The target is DNA polymerase III subunit theta from Enterobacteriaceae.

Target sequence: MSKWNIASFPKEEQDNVAVDKVAAAVAWQERMNKPVMPELVEREQPEHLREYFREQLRVHRLNS

Starting antibody Fv, numbered sequentially along each chain: VH: QITLKESGPTLVKPTQTLTLTCSFSGFSLSDEYIHFGWIRQPPGKALEWLALIDWFGQESHTTSLKTRLTISKDTSKNQVVLTMTNMDPVDTATYYCARHNFQSTKPSPDDYIWGQGTTVTVSS VL: ELVLTQPPSVSAAPGQKVTISCSGSSSNGIYGPESWYQQLPGTAPKLLIYDDNRRASGIPDRFSGSKSGTSATLGITGLQTGDEADYYCGTFDLLKFRWVFGGGTELTVL

Modelled complex:
């Protein structure tokens, strides 16, 4: 698989990846039994991307 | 075993652009959750993180130097490159590249690999 | 923005115990695993502790790490003169994707 390099992609795609990475981090924290407050993390996301954050979090939780 | 080695000029004049290359060796089939980054240390001073590039190729930079820093990764050459514009004598430091994983499911010391560092002097 | 604060210096006699604190700022971020580094004079930093409390390969058990909330502690027992070094804590801001290091602590063995 070629290296993924998102830096040249449109800003919207970069923002989606940034939100997805945060969702992955929350799922990782939960899997490792580390403290995390998903509701606070969601509030730190841009308002228009919060539904996407919730969707990605659900996906990452299932892919454990 | 993955190892890292920094290379580039040891002397740079003020206003010039510094380009440092981090060459890594070792075999890895996955770069998931892997960051490559650069840290510097001026003589007698603390470690200062500069920039990272993550497994998606997204950059992050220390806020104060954001406009001066670019970091890129070329896995076909096993290299990570830092570019820093408009160098000044205060940028004289030892520069380290590093390979970290902060989301490992099997934590290991290999999640925190540093190069030996390269000393860059900025002087007329 | 996540900041890690360490005391600038600590000291103790050979054979004694010291602790070095690493206090994270109150932030809304997710903290990654804590790590600790020893830097002997003129050398690169060396990993001592990773994943909050695990010793790196070859590190004797008189070095220990612990973490509670946003605060971490490096403990060193049976101090030796060869332990004189700078010690750094480090973590990762999982919300902002930034590496974070403390300002370092100079350990003197008197």
């Amino acid at each position: 698989m070629s290296k993924w390099n998102i830096a040249s992609f449109p800003k919207e795609e970069q923002d989606n990846v940034a939100v997805d990475k945060v969702a992955a981090a929350v799922a990782w924290q939960e899997r490792m039994n580390k403290p995390v407050m998903p509701e606070l993390v969601e509030r730190e996301q841009p308002e228009h991307l919060r539904e996407y954050f919730r969707e990605q979090l659900r996906v990452h939780r299932l892919n454990s | 075993q993955i190892t890292l080695k920094e290379s580039g000029p040891t002397l740079v004049k003020p206003t010039q652009t510094l380009t440092l290359t981090c060459s890594f060796s070792g075999f890895s089939l996955s770069d998931e959750y892997i960051h490559f980054g650069w840290i510097r240390q001026p003589p007698g001073k603390a470690l200062e993180w500069l920039a990272l590039i993550d497994w998606f190729g997204q950059e992050s930079h220390t806020t104060s130097l954001k406009t001066r820093l670019t970091i890129s990764k070329d896995t076909s050459k096993n290299q990570v490159v830092l570019t820093m514009t408009n160098m000044d004598p205060v940028d004289t430091a030892t520069y380290y590249c590093a390979r970290h994983n902060f989301q490992s499911t099997k934590p290991s010391p290999d999640d925190y690999i540093w190069g030996q560092g390269t000393t860059v002097t900025v002087s007329s | 923005e996540l900041v890690l604060t360490q005391p600038p210096s600590v000291s103790a006699a050979p054979g004694q115990k010291v602790t070095i604190s690493c206090s994270g700022s109150s932030s809304n971020g997710i903290y990654g695993p804590e790590s600790w580094y020893q830097q002997l004079p003129g050398t690169a930093p060396k990993l001592l502790i990773y994943d909050d409390n695990r010793r790196a390969s070859g590190i004797p058990d008189r070095f220990s790490g612990s973490k509670s909330g946003t605060s971490a502690t490096l403990g060193i027992t049976g101090l030796q003169t060869g332990d004189e070094a700078d010690y750094y804590c480090g973590t990762f801001d999982l919300l902002k994707f930034r590496w974070v290091f403390g300002g370092g602590t100079e350990l003197t063995v008197l």

All structures and binding changes here are computational predictions, with nothing measured at the bench.

## Step 1: Two aromatics to leucine

Q: Heavy Phe102 grazes target Trp28, and light Tyr31 hydrogen-bonds through its backbone to target Gln29. What does heavy Phe102Leu + light Tyr31Leu do?

A: The pair is predicted to be beneficial and becomes the working design. Both leucines keep the old contacts, while light Leu94 loses its packing against target Gln29. Neither ring seems necessary, but the contacts don't explain the gain.

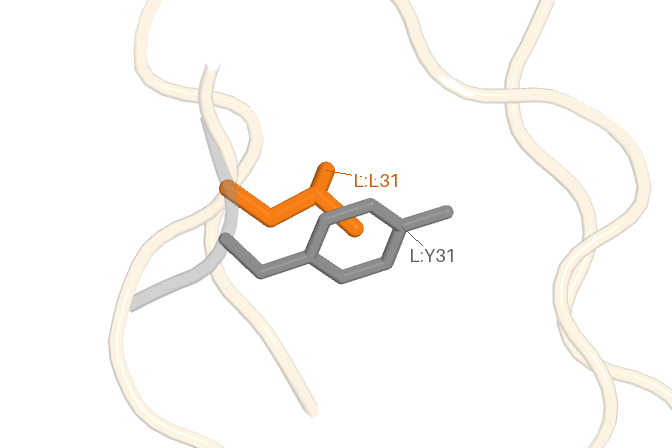
Light Tyr31Leu, with the old side chain gray and the new one orange; target residues, blue in close-ups, are too distant to appear here. Each close-up shows one of several predicted models, with close polar atoms joined by dashes; only those that persist from model to model count as bonds in the text.

## Step 2: An aspartate and a proline

Q: Heavy Leu102 brushes target Trp28, while light Ile30 nestles among target Ala25, Val26, Gln29, Val36 and Val41. How does heavy Leu102Asp + light Ile30Pro fare?

A: It is predicted to be neutral, so the working design stays. Asp102 still skims Trp28, but the binder shifts and Pro30 rests on target Pro35 and Met37. Light Leu94 reaches Trp28, and the losses include light Asp52's salt bridge to target Lys34. The new packing may offset what is lost.

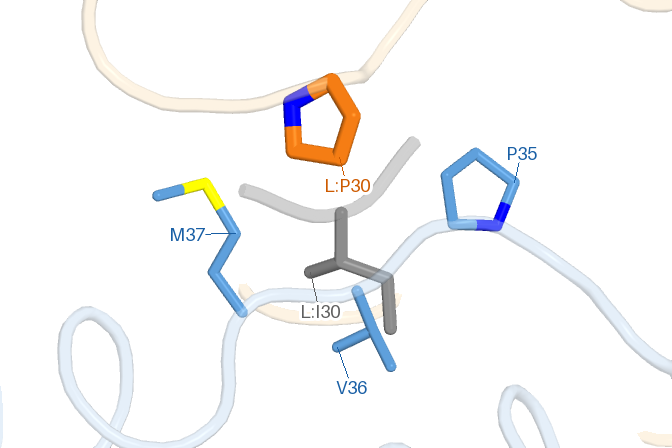
Light Ile30Pro near target Pro35, Val36 and Met37, with the old binder overlaid on the new pose.

## Step 3: Two heavy glutamines

Q: Heavy Gln58 touches target Ile6 and hydrogen-bonds to target Lys21 and the Gln14 backbone. Heavy Gln103 packs against and hydrogen-bonds with target Ala25 and Trp28. What about heavy Gln58Asn + Gln103Tyr?

A: This is predicted to be strongly deleterious. The binder docks differently, with Asn58 bonding to the backbone of target Glu44 and Tyr103 against target Val22 and Val41. A shorter amide, a bulkier ring or both may undermine the original fit.

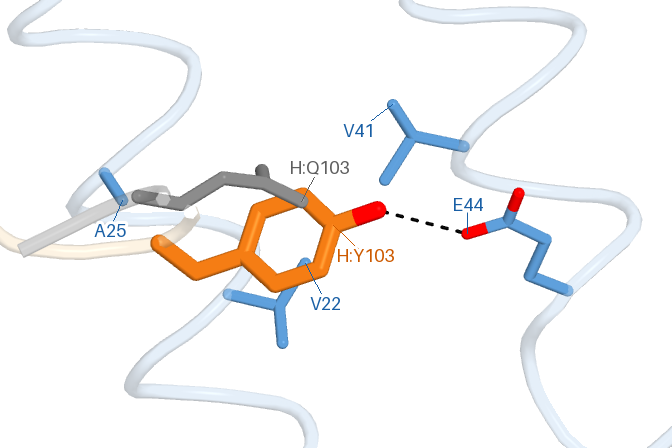
Heavy Gln103Tyr near target Val22, Ala25, Val41 and Glu44, with the old binder overlaid on the new pose.

## Step 4: An arginine in CDR-L2

Q: Light Arg54 has no consistent contact with the target. Does light Arg54Phe matter?

A: Yes, its predicted effect is strongly deleterious. Phe54 makes no lasting contact either, yet light Asp51 loses its salt bridge to target Lys34 and heavy Pro107 leaves target Met32. The arginine may support the neighboring loops indirectly.

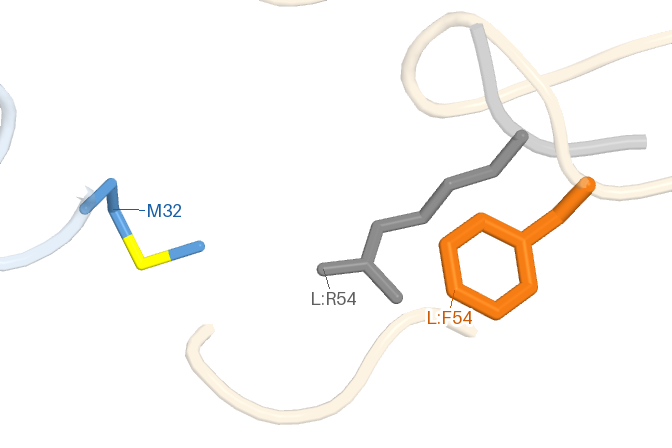
Light Arg54Phe, shown with target Met32.

## Step 5: A glycine and a proline

Q: Heavy Gly57 lightly touches target Asn5 and Ala7, and heavy Pro107 rests on target Met32. What follows from heavy Gly57Ala + Pro107Leu?

A: Together they are predicted to be deleterious. Ala57 packs against Asn5, but Leu107 has no stable partner on the target. Losing the Met32 contact may be the cost, though replacing glycine or proline can also reshape a loop.

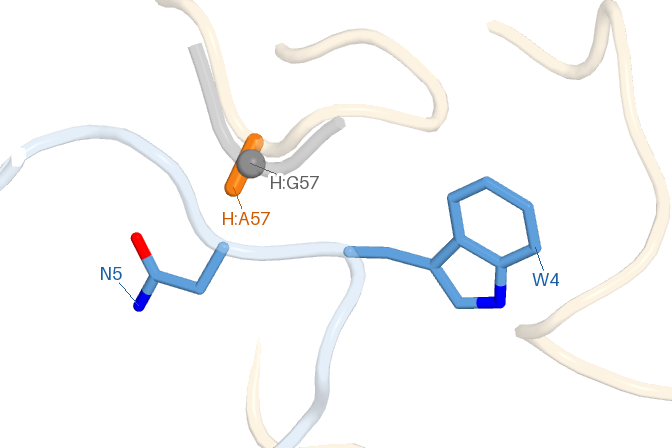
Heavy Gly57Ala beside target Trp4 and Asn5.

## Step 6: Trading polarity

Q: Light Leu31's backbone bonds to target Gln29, and light Asp51 forms a salt bridge with target Lys34. How does light Leu31Gln + Asp51Leu compare?

A: The combination is predicted to be strongly deleterious. Gln31 loses its hold on the target, and Leu51 trades the salt bridge for packing against target Trp28. Light Ile30 also leaves target Val41. The added hydrophobic contact probably cannot repay these losses.

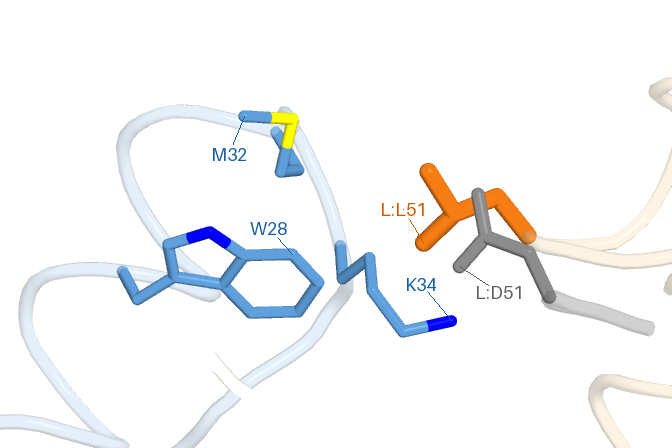
Light Asp51Leu with target Trp28, Met32 and Lys34.

## Step 7: Two hydrophobic light residues

Q: Light Ile30 sits among target Ala25, Val26, Gln29, Val36 and Val41, and light Leu95 meets target Val22 and Glu44. What does light Ile30Pro + Leu95Phe bring?

A: A strongly deleterious effect is predicted. Pro30 retains only Val41, while Phe95 lies against Val41 and Glu44. Proline finds none of the replacement contacts it had in step 2, which may explain the difference, though Phe95 could also contribute.

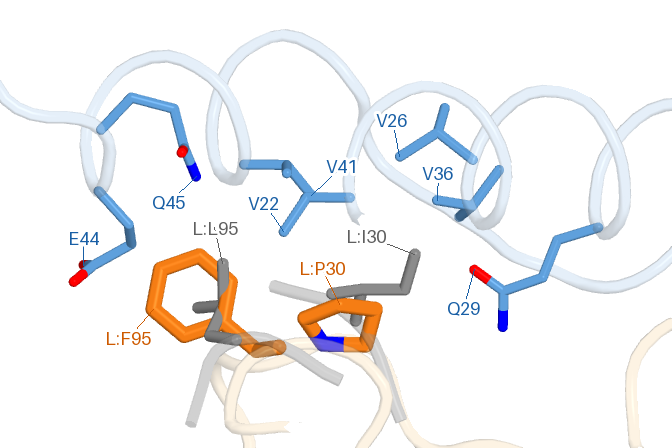
Light Ile30Pro + Leu95Phe with target Val22, Val26, Gln29, Val36, Val41, Glu44 and Gln45.

## Step 8: Heavy positions 56 and 105

Q: Heavy Phe56 lies against target Ile6, Val17 and Lys21, and shares a backbone hydrogen bond with Ile6. Heavy Thr105 skims target Trp28 and Met32. What about heavy Phe56Tyr + Thr105Pro?

A: These mutations are predicted to be beneficial together, and both join the working design. Tyr56 keeps the old contacts and adds a hydrogen bond to target Asp20, while Pro105 remains peripheral. The new hydroxyl is a plausible cause, but proline may also help by stiffening CDR-H3.

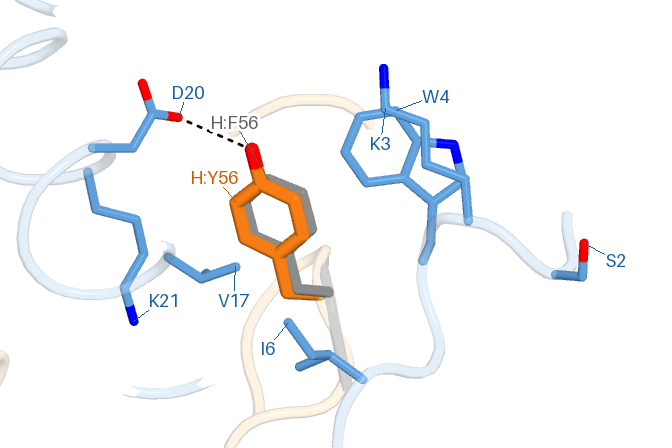
Heavy Phe56Tyr among target residues including Trp4, Ile6, Val17, Asp20 and Lys21.

## Step 9: Phenylalanine at heavy 103

Q: Heavy Gln103 lies on target Ala25 and Trp28, with its backbone bonded to Trp28. What does heavy Gln103Phe do alone?

A: It is predicted to be deleterious. Phe103 preserves those contacts and adds target Ala24, so lost packing isn't the explanation. A slim, flexible, polar side chain may suit this helix face better than a rigid ring.

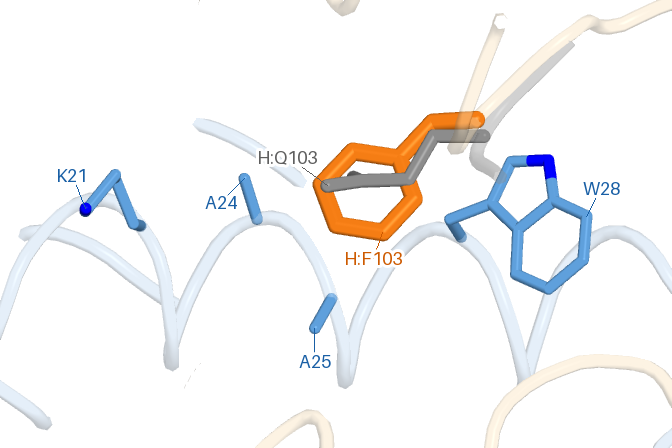
Heavy Gln103Phe with target Lys21, Ala24, Ala25 and Trp28.

## Step 10: Heavy 103 with light 29

Q: Heavy Gln103 contacts target Ala25 and Trp28, and light Gly29 only just reaches target Val36, Met37, Leu40 and Val41. How does heavy Gln103Phe + light Gly29Leu fare?

A: This pairing is also predicted to be deleterious. Phe103 again adds target Ala24, and Leu29 meets target Leu40, Val41 and Glu44. The extra packing apparently fails to make up for the ring.

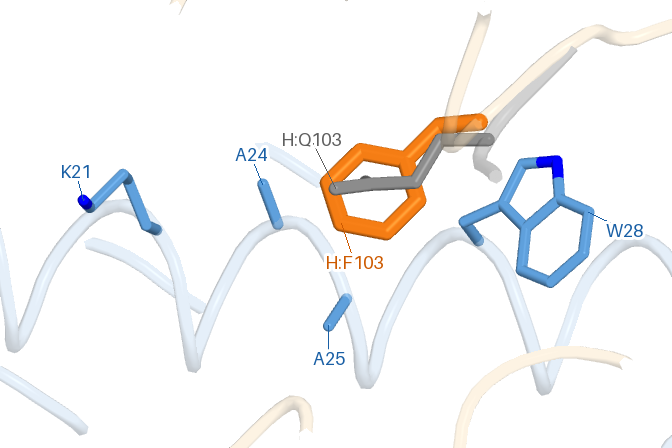
Heavy Gln103Phe beside target Lys21, Ala24, Ala25 and Trp28.

## Step 11: Neighbors in CDR-H3

Q: Heavy Leu102 grazes target Trp28, next to heavy Gln103 on target Ala25 and Trp28. What happens with heavy Leu102Gly + Gln103Phe?

A: The predicted result is deleterious. Gly102 stays marginal and Phe103 gains target Ala24, but hydrogen bonds vanish between heavy Tyr56 and target Asp20, and between heavy Gln58 and target Lys21. Altering CDR-H3 may disturb how CDR-H2 sits.

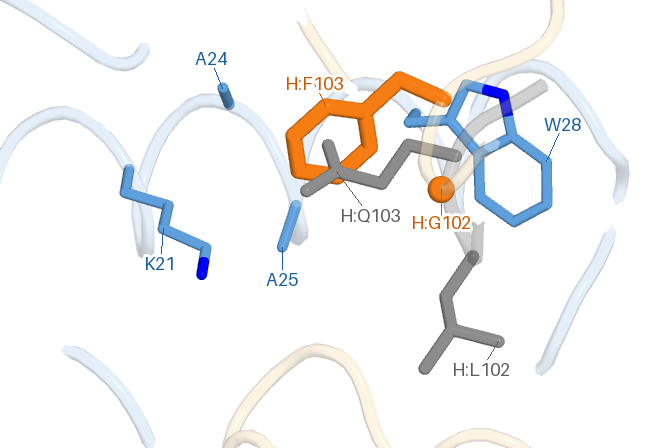
Heavy Leu102Gly + Gln103Phe with target Lys21, Ala24, Ala25 and Trp28.

## Step 12: Acid to amide

Q: Light Asp51 pairs its negative charge with target Lys34. What is the effect of light Asp51Gln?

A: The mutation is predicted to be deleterious. Gln51 hydrogen-bonds to Lys34 and leans on target Trp28, but cannot form a salt bridge. Like the leucine in step 6, it suggests that charge matters more here than packing.

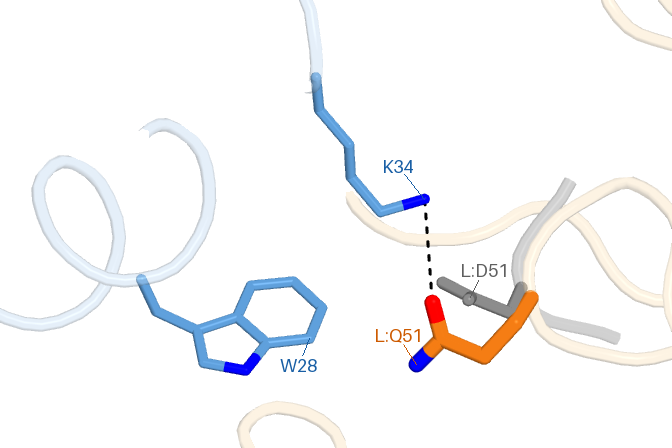
Light Asp51Gln near target Trp28 and Lys34.

## Step 13: A ring in CDR-L3

Q: Light Leu94 rests against target Ala25. How does light Leu94Phe do?

A: Predicted to be beneficial, it enters the working design. Phe94 touches the same alanine and gains no new partner. Alanine's small side chain leaves the helix surface open, and a broad ring may cover it more fully.

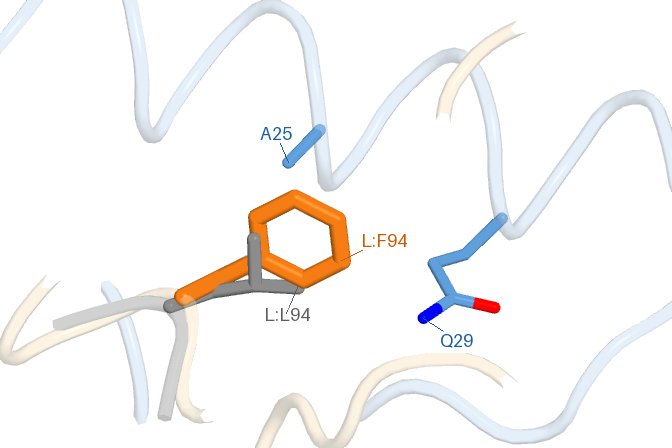
Light Leu94Phe with target Ala25 and Gln29.

## Step 14: Two acids in CDR-L1

Q: Light Ser27 brushes target Leu40, and light Leu31's backbone bonds to target Gln29. What comes of light Ser27Glu + Leu31Asp?

A: The pair is predicted to be deleterious. Glu27 remains at the margin, while Asp31 gives up Gln29 for target Pro35. Light Ile30 loses target Val36, and heavy Tyr56 its bond to target Asp20. The acids gain no salt bridge and may pull the loop out of position.

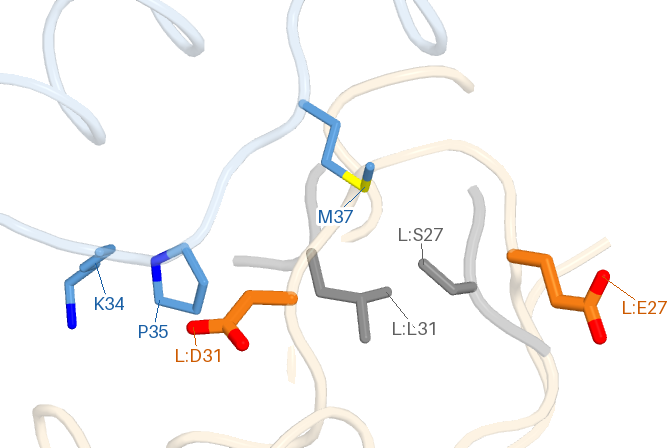
Light Ser27Glu + Leu31Asp with target Lys34, Pro35 and Met37.

## Step 15: Larger side chains in CDR-H3

Q: Heavy Gln103 contacts target Ala25 and Trp28, and heavy Pro105 skims target Trp28 and Met32. What about heavy Gln103Trp + Pro105Leu?

A: Here the prediction is strongly deleterious. Trp103 extends onto target Lys21 and Ala24, Leu105 makes only glancing contacts, and heavy Gln58 loses target Val17. This fits a preference against rings at heavy 103, though removing the proline may add to the cost.

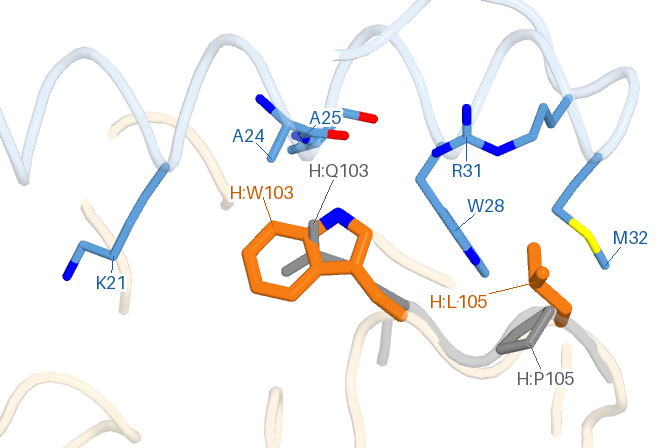
Heavy Gln103Trp + Pro105Leu with target Lys21, Ala24, Ala25, Trp28, Arg31 and Met32.

## Step 16: Leucine at light 29

Q: Light Gly29 now shares a backbone-to-backbone hydrogen bond with target Met37. What does light Gly29Leu do by itself?

A: It is predicted to be deleterious. Leu29 reaches target Leu40, Val41 and Glu44, but the Met37 bond disappears and light Ile30 loses target Val36 and Val41. Glycine probably lets the loop approach closely without crowding its neighbor.

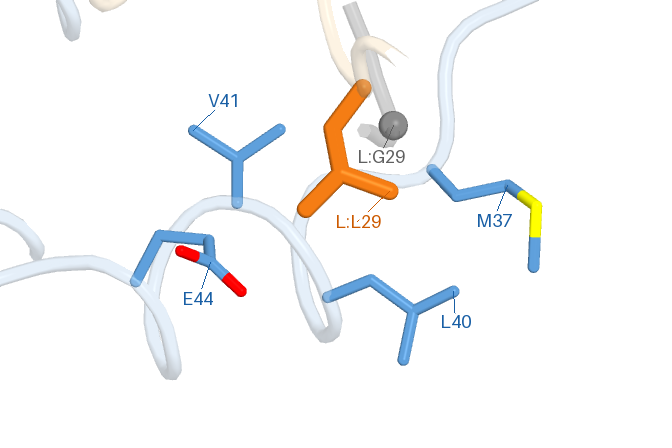
Light Gly29Leu near target Met37, Leu40, Val41 and Glu44.

## Step 17: Two beta-branched residues

Q: Heavy Gln58 touches target Ile6 and Val17 and hydrogen-bonds to target Lys21 and the Gln14 backbone. Light Leu31's backbone bonds to target Gln29. How does heavy Gln58Val + light Leu31Thr compare?

A: The change is predicted to be deleterious. Thr31 keeps its bond, but Val58 only grazes Lys21. Valine lacks glutamine's reach and amide, making it the likelier cause, although neither mutation is tested alone.

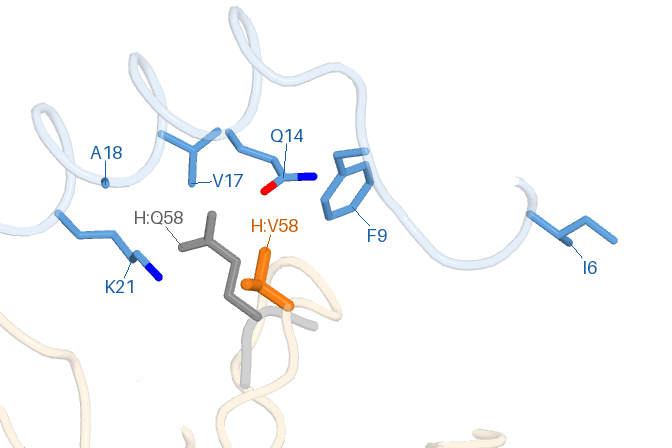
Heavy Gln58Val with target Ile6, Phe9, Gln14, Val17, Ala18 and Lys21.

## What this target wants

The best design carries heavy Phe56Tyr + Phe102Leu + Thr105Pro and light Tyr31Leu + Leu94Phe. Its interface is modeled with confidence, and it is predicted to bind far better than the starting antibody.

Final sequence: VH: QITLKESGPTLVKPTQTLTLTCSFSGFSLSDEYIHFGWIRQPPGKALEWLALIDWYGQESHTTSLKTRLTISKDTSKNQVVLTMTNMDPVDTATYYCARHNLQSPKPSPDDYIWGQGTTVTVSS VL: ELVLTQPPSVSAAPGQKVTISCSGSSSNGILGPESWYQQLPGTAPKLLIYDDNRRASGIPDRFSGSKSGTSATLGITGLQTGDEADYYCGTFDFLKFRWVFGGGTELTVL

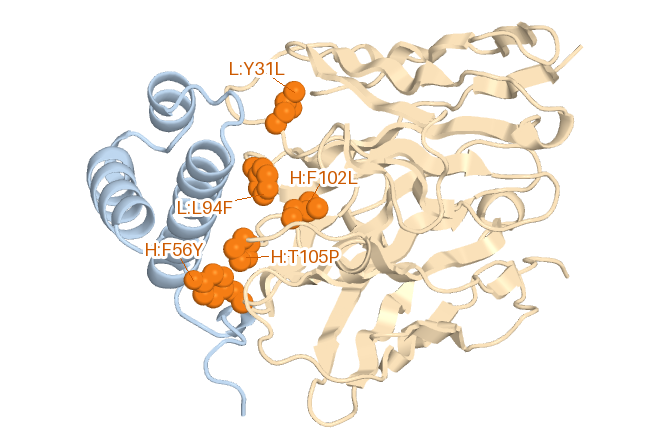
The final complex, with the target pale blue, the binder pale orange and the mutated side chains as orange spheres.

Around target Asp20 and Lys21, the predictions favor aromatic packing combined with polar bonds. Heavy Asp54 supplies a salt bridge, heavy Trp55 and light Phe97 flank the lysine, heavy Tyr56 offers a ring with a hydroxyl, and heavy Gln58 provides a long amide side chain.

From target Ala25 to Met32, they favor phenylalanine at light 94, glutamine at heavy 103 and proline at heavy 107. Target Lys34 is best met by negative charge, supplied by light Asp51 and Asp52. In CDR-L1, the preferred arrangement is a tiny Gly29, a hydrophobic Ile30 against the target's valines, and Leu31 with its backbone bonded to target Gln29.

The predictions argue against rings at heavy 103, shorter side chains at heavy 58, bulk at light 29, neutralizing light Asp51 and swapping light Arg54 for phenylalanine. Above all, they favor preserving the existing hydrogen bonds and salt bridges over trading them for more hydrophobic contact.